Fitting a nanobody to an EVE domain

The surface this nanobody covers, on an EVE domain-containing protein from Bacteroidota, is a patchwork of strands, loops and a little helix, where acidic side chains lie among aromatic rings and threonines.

Target sequence: MNRWLIKSDPEEYGWELMQKDKTTLWTGVRNYQARNNLRLMKKGDELLFYHSNIDMAIVGLCKLNKEAQPDPTATEGDWSCVEIKAIRSLAKPVTLSQIKAHEDLQQFGLVRNARLSVMPVSEKEWQAISDMAGE

Starting nanobody: QVQLVESGGGLVQPGGSLRLSCVASGFSVSLANINWFRQAPGKEREFVAGVRFYRGRTYYADSVKGRFTVSRDDAKNTVYLQMNSLKPEDTGVYYCKRFWFDDDNSLWGQGTQVTVSS

Computed backbone of the complex, before any changes:
């Protein structure tokens, strides 16, 4: 089982909407590295749902429901989407400030690559985030 | 070439109605997530309503629920915002935007002015 983080602007598609929808296709990814990360996901993999922009916090947990398939929103290029399922809110949100201050998270993609919207989360990074979330 | 063009704004009295149009070129609205935003002078741009590709789900800001309806006409490649029971607080420039989960691929329209005044 692998673990991931995905980003969404809460003004456009926040965690509350993801929970209401229960499942969604994660379409419109147009970054090469993010696309490759989607293609590595396996059914049952866990994903942290991160609010970008205003809230800047990890707020929820999802699971991968359907593995990568051609992105139907793409009119050109070789792009992929996945289907995700909302599982639960974190016990406490984990802010970007907390993540940047955490000694075990200095190499985490959220700290090192601000433009990447889909990234892997190592077991060590996952444990640190889970501890901060009170889980 | 991809673009979004809003129209249908204007001057309207409180309690009145307007229908805004957002016409897409270079892509299909039926395969996109389209949001409406608005911006009043001196304020931040704010979400109003949206329609999603996936299952055609619609969403509304609390301030407009029950008064505004977003809809999609695939044949005309257009998203509409029907605005009823308009209030002075609804005054602003209204924009449609194609939403991507990847920040770098956002597409905005040019905006249409809506003024609600006596």

Residues are numbered sequentially along each chain, not by an antibody scheme. The nanobody's CDR2 loop lies over target residues 21 to 27, while CDR3 reaches from target Glu12 to Arg30 and Asn31. Every structure and binding change here is computed, not measured. Each round mutates the working design, the best nanobody so far.

Problem: What is your best estimate: does D104E strengthen, weaken or preserve binding?

Solution: Preserves it, by this prediction. Either acid at this CDR3 position forms a salt bridge with target Arg115, so the extra length seems immaterial. The working design keeps Asp104.

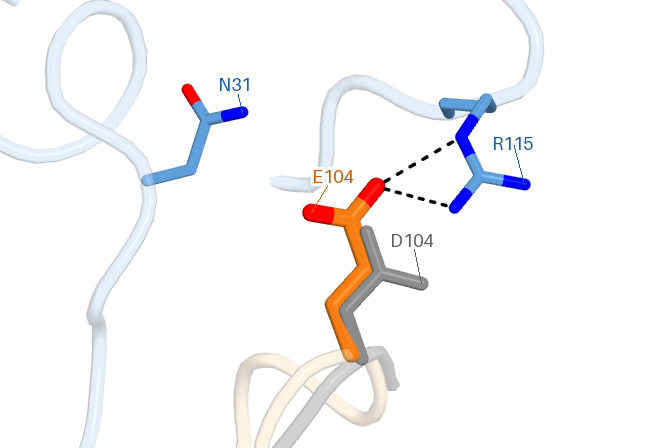
D104E, with the old side chain in gray, the new one in orange, and target Asn31 and Arg115 in blue. In every panel, a dashed line is a polar contact in that particular model; the text counts only contacts that most of the models share.

Problem: Would F101W+N105G be a step backward?

Solution: No, a predicted step forward, and both mutations join the working design. In CDR3, Trp101 keeps phenylalanine's contacts with target Tyr13 and Trp26, reaches Thr27 and hydrogen-bonds to Ser8. Gly105 gives up contact with target Arg30, and the bridge to Arg115 disappears. The broader ring may outweigh these losses, but the glycine could also be responsible.

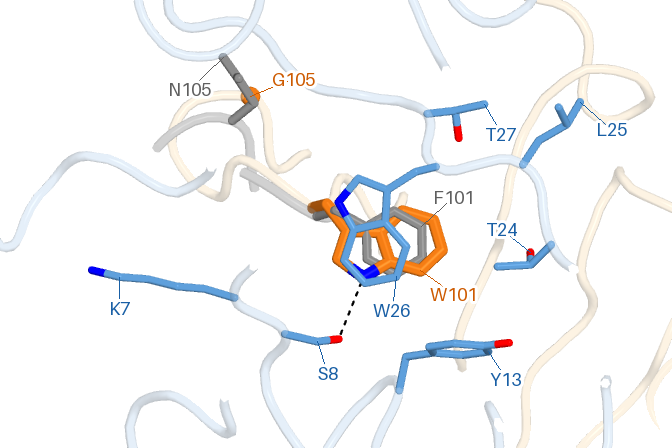
F101W+N105G, with target residues including Ser8, Tyr13, Trp26 and Thr27.

Problem: Consider Y54H. Does it raise, lower or preserve binding?

Solution: Lowers it sharply in the model. Histidine at this CDR2 position still rests against target Thr24 and Leu25, but trades tyrosine's hydrogen bond to Glu83 for one to the Leu25 backbone. The shorter side chain probably cannot reach the acid. Tyr54 stays.

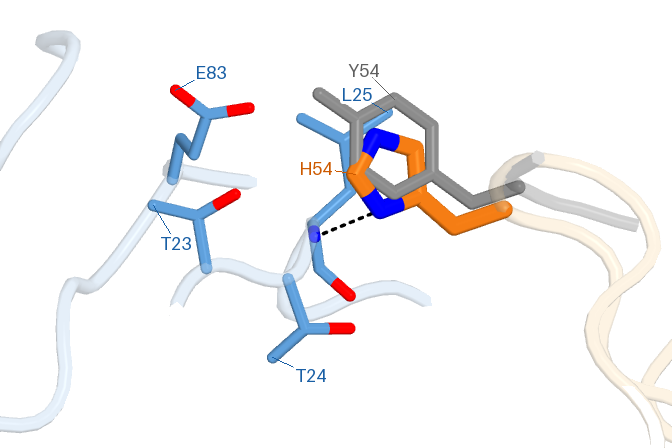
Y54H beside target Thr23, Thr24, Leu25 and Glu83.

Problem: Would you estimate that Y59F strengthens, weakens or preserves binding?

Solution: Weakens it greatly, by this prediction. CDR2's Tyr59 lies against the target's helical Leu17 and Asp21, hydrogen-bonding to the latter. Phenylalanine lacks the necessary hydroxyl, a plausible cause, though the variant cannot be placed reliably on the target.

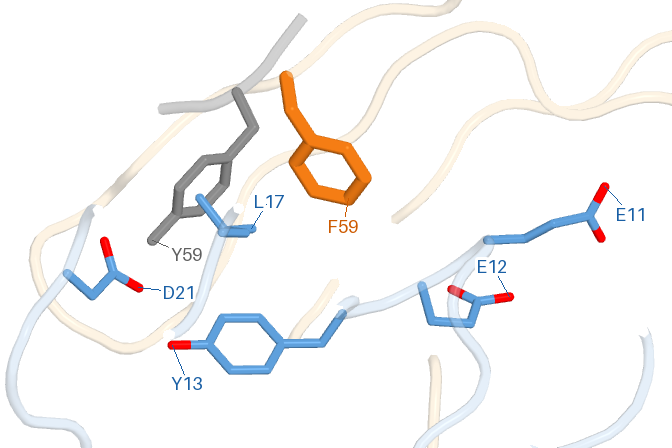
Y59F near target Glu12, Tyr13, Leu17 and Asp21.

Problem: Would F27W+R52P set this binder back?

Solution: Yes, predicted binding worsens badly. CDR1's Phe27 only grazes target Thr75, as CDR2's Arg52 does target Glu12 and Tyr13, and neither replacement holds a contact. Binder Arg57 and Tyr59 also lose polar links to target Asp21. Proline may distort CDR2, though its effect is not isolated.

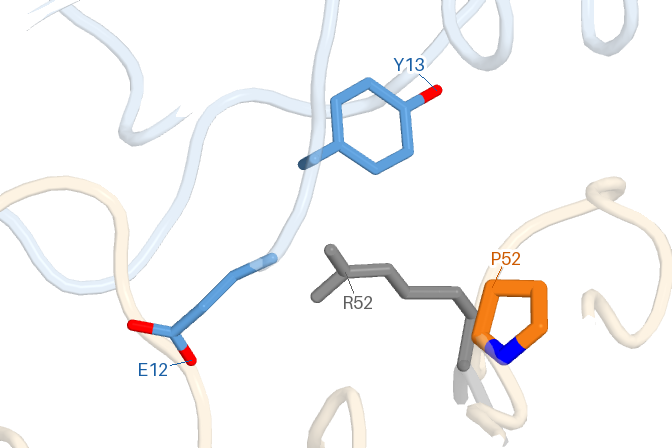
R52P beside target Glu12 and Tyr13.

Problem: Consider Y59H. Does binding rise, fall or hold?

Solution: It is predicted to hold, and Tyr59 stays. Histidine keeps contact with target Leu17 and hydrogen-bonds to the Glu12 backbone instead of Asp21. Set beside phenylalanine's result, this suggests the position needs a ring that can hydrogen-bond, with some freedom of partner.

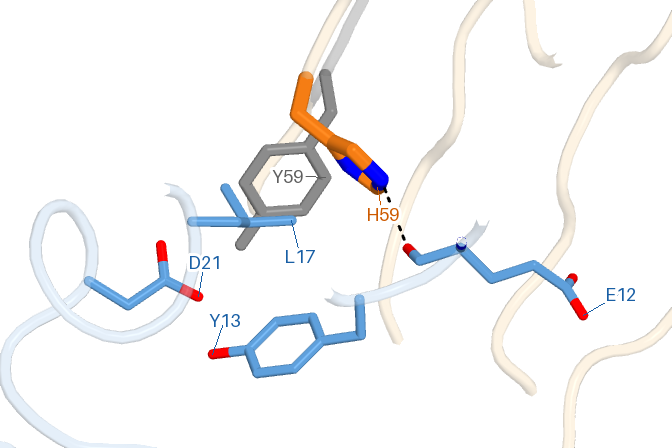
Y59H among target Glu12, Tyr13, Leu17 and Asp21.

Problem: By your estimate, does Y54N+R55L+W101S strengthen, weaken or preserve binding?

Solution: Weakens it severely, by this computation. Asn54 and Leu55 let go of the target strands, losing hydrogen bonds to Glu83 and Thr23. Ser101 bonds to the target's Thr27 backbone but cannot replace tryptophan's packing against Tyr13 and Trp26. Any of these losses could contribute.

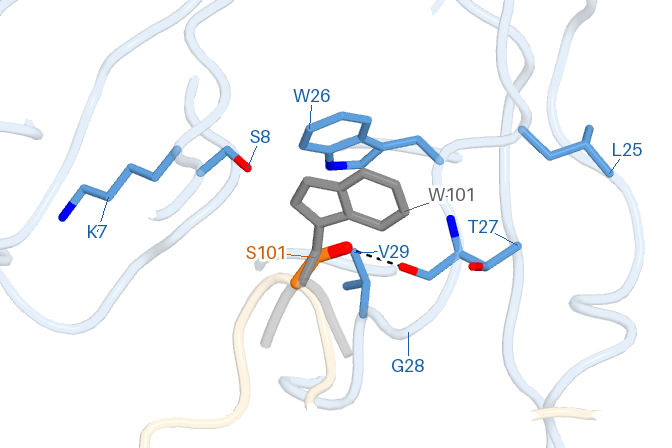
W101S, with target residues including Ser8, Trp26 and Thr27.

Problem: Would Y54L+F99R be a step backward?

Solution: Yes, modelled binding is far worse, with no trustworthy bound arrangement. Leucine cannot make Tyr54's hydrogen bond to target Glu83, and arginine replaces a CDR3 ring that rests on target Glu12 and Tyr13. A positive charge near that acid sounds attractive, but this pair cannot reveal its separate effect.

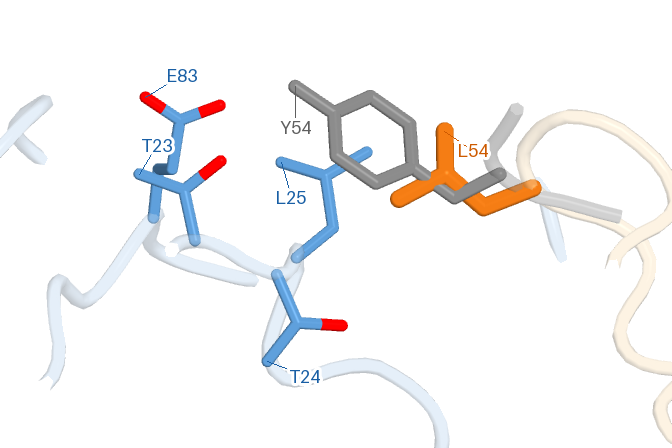
Y54L beside target Thr23, Thr24, Leu25 and Glu83.

Problem: Consider N35S. Does it raise, lower or preserve binding?

Solution: Lowers predicted binding steeply. CDR1's Asn35 hydrogen-bonds to target Glu12, which binder Phe37, Lys97 and Phe99 also surround. Serine is probably too short to do the same, although the variant's placement is too uncertain to confirm this.

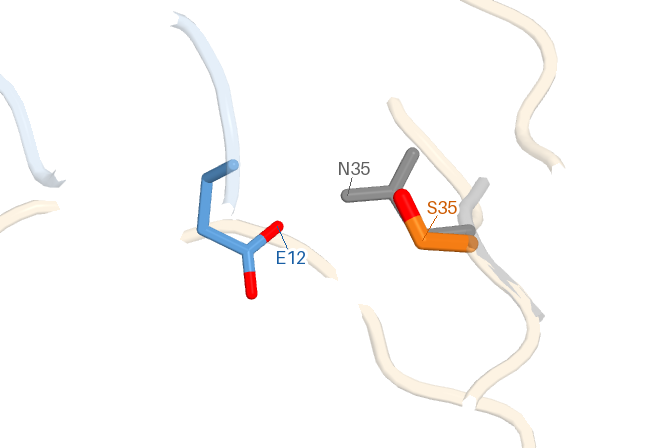
N35S next to target Glu12.

Problem: What is your estimate for L31V+W101F+D104L: stronger, weaker or unchanged binding?

Solution: Stronger, by this prediction, and the variant becomes the working design. CDR1's Val31 settles against target Pro72, which leucine only brushes. The restored Phe101 loses the bond to target Ser8 but keeps the aromatic contacts and pairs backbone to backbone with Thr27. Leu104 meets target Asn31, where aspartate has no lasting partner. A closer fit seems likely, with no single mutation earning the credit.

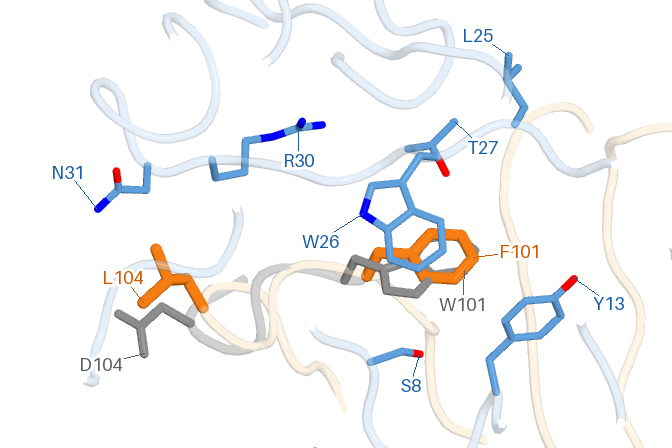
W101F+D104L, with target residues including Tyr13, Trp26, Thr27 and Asn31.

Problem: Would R57G+F101K set the design back?

Solution: Yes, expected binding worsens greatly. Glycine erases Arg57's salt bridge to target Asp21 and its bonds to the Asp21 and Thr23 backbones. Lys101 still touches target Trp26 but leaves Tyr13 and Thr27 for Gly28. Losing the charge pair and losing the ring may both matter.

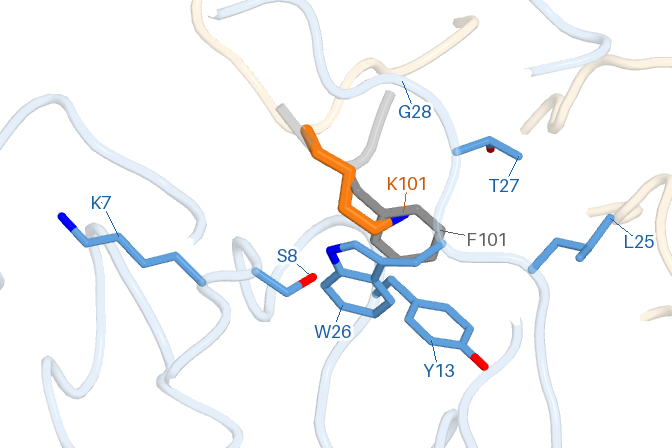
F101K, with target residues including Tyr13, Trp26, Thr27 and Gly28.

Problem: Consider N35D+Y59S. Does binding rise, fall or hold?

Solution: It falls a long way in the model, which finds no dependable complex. Asp35 would put a negative charge beside target Glu12, and Ser59 lacks the ring that covers target Tyr13, Leu17 and Asp21. Repulsion and lost packing are both plausible causes.

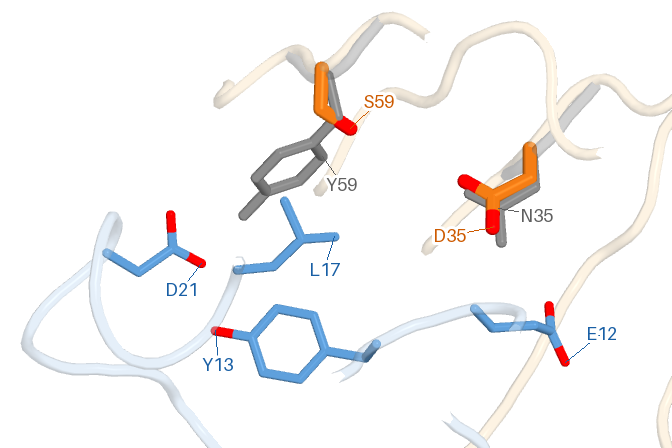
N35D+Y59S laid onto the earlier design's pose, with target Glu12, Tyr13, Leu17 and Asp21.

Problem: Would you estimate that W100G strengthens, weakens or preserves binding?

Solution: Strengthens it, by this prediction, so Gly100 is carried forward. Tryptophan leans on target Gly28 and Arg30, whereas glycine hardly meets that loop. However, binder Asn33 gains a hydrogen bond to target Thr27, binder Phe101 reaches target Ser8, and binder Leu104 takes up target Arg30. Binder Asp103 also no longer sits near the like-charged target Glu12. Removing bulk may let the neighbors settle, despite some lost contact with target Glu12 and Tyr13.

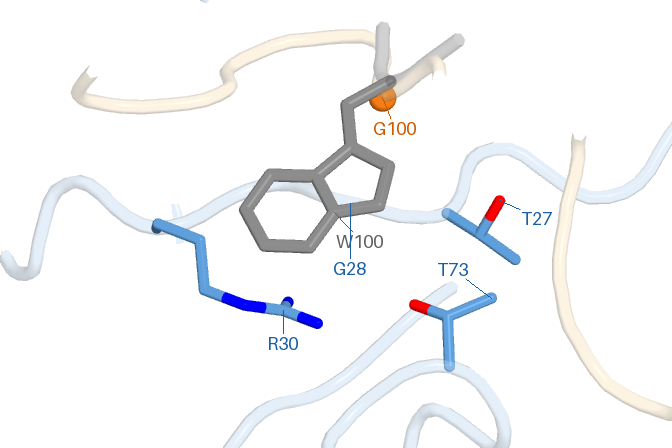
W100G near target Thr27, Gly28, Arg30 and Thr73.

Problem: Would F27M be a step backward?

Solution: No, the prediction is more like standing still. Both side chains merely skim target Thr75, suggesting that this CDR1 position contributes little directly. Phe27 stays.

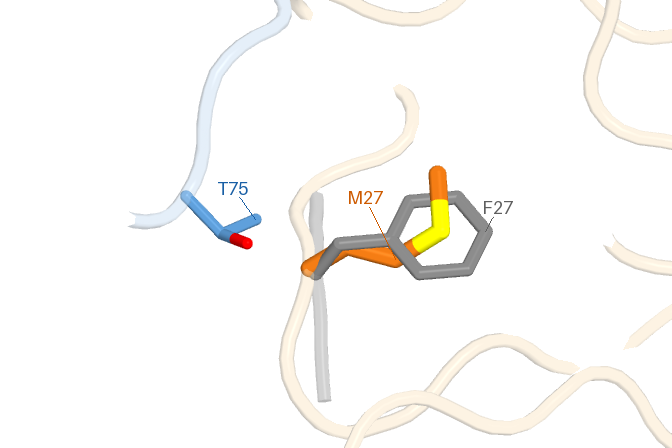
F27M beside target Thr75.

Problem: Consider D102T. Does it raise, lower or preserve binding?

Solution: Lowers computed binding sharply. Both residues touch target Val29, but threonine exchanges aspartate's bond to the Asn31 backbone for backbone bonds along Thr27 to Val29. Meanwhile, binder Asn35 and Phe37 lose target Glu12. The new bonds may come at the price of shifting the wider interface.

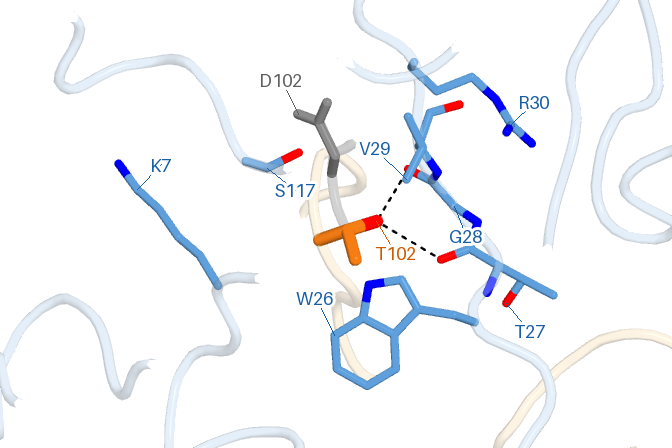
D102T, with target residues including Trp26, Thr27, Gly28 and Val29.

Problem: By your estimate, does Y54F+F101L strengthen, weaken or preserve binding?

Solution: Weakens it greatly, by this computation. Phe54 retains the strand packing but cannot hydrogen-bond to target Glu83. Leu101 keeps target Trp26 but leaves Ser8, Tyr13 and Thr27 for Gly28. Hydrophobicity alone appears insufficient at one or both positions.

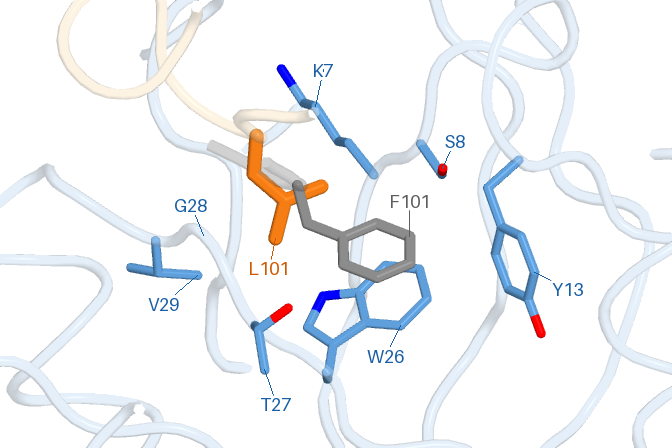
F101L, with target residues including Ser8, Tyr13, Trp26 and Gly28.

Problem: Would G100D+D103E+L104G set this binder back?

Solution: Yes, predicted binding is much worse. Asp100 touches target Gly28, position 103 still has no stable partner, and Gly104 abandons target Arg30 and Asn31. Binder Asn33 also loses its bond to target Thr27. Together, the mutations seem to undo the fit gained with Gly100.

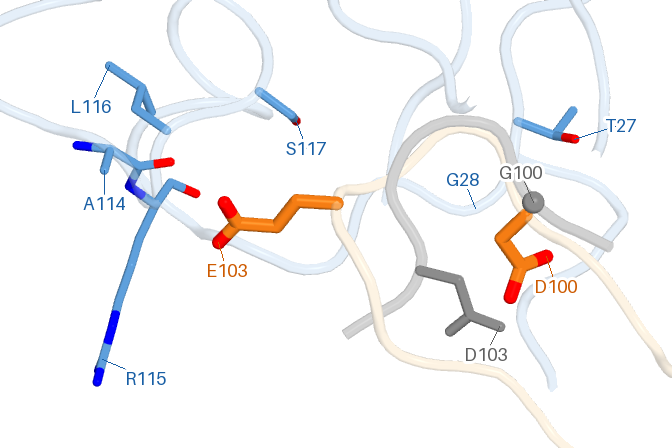
G100D+D103E, with the old binder laid onto the new pose and target residues including Thr27, Gly28 and Arg115.

Problem: Consider V31L+L104E. Does binding rise, fall or hold?

Solution: It is predicted to fall. Leu31 still meets target Pro72, and Glu104 keeps target Arg30 and Asn31 while adding a bond to the latter's backbone. Binder Arg57 and Tyr59 lose their links to target Thr23 and Tyr13, but contacts at the mutated sites do not explain the decline.

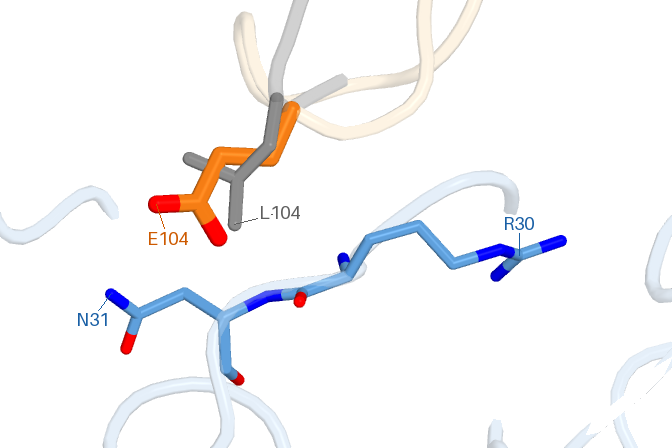
L104E beside target Arg30 and Asn31.

The best design overall is L31V+W100G+D104L+N105G, with a confidently modelled interface and far better predicted binding than the start.

Final nanobody: QVQLVESGGGLVQPGGSLRLSCVASGFSVSVANINWFRQAPGKEREFVAGVRFYRGRTYYADSVKGRFTVSRDDAKNTVYLQMNSLKPEDTGVYYCKRFGFDDLGSLWGQGTQVTVSS

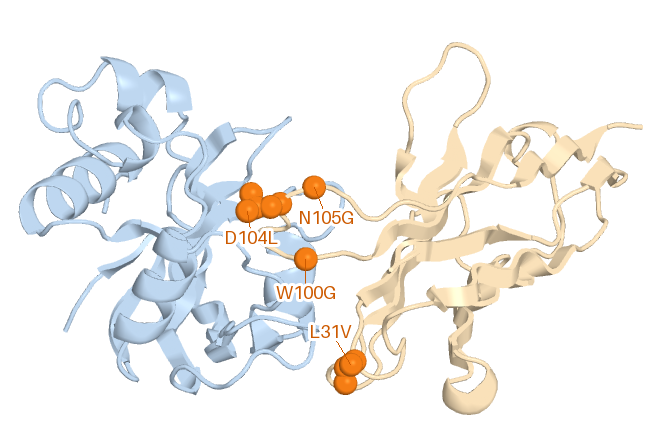
The final complex, with the target in pale blue, the binder in pale orange, and side chains that differ from the start as orange spheres.

The predictions favor a binder that gives this target's acids well-placed partners. Target Glu12 sits among binder Asn35, Phe37, Lys97 and Phe99. Target Asp21 pairs with binder Arg57 and Tyr59, though histidine also serves at 59, and target Glu83 pairs with binder Tyr54 and Arg55. In CDR3, they favor an aromatic ring at 101 against target Tyr13 and Trp26, flanked by glycine at 100 and aspartate at 102. Binder Val31, Leu104 and Gly105 are supported only in combination with other mutations.

They argue against shortening Asn35 or Tyr54, removing the hydrogen-bonding group at 59, and putting threonine at 102. A bulky side chain or an added hydrogen bond is worth judging by what it does to the rest of the interface.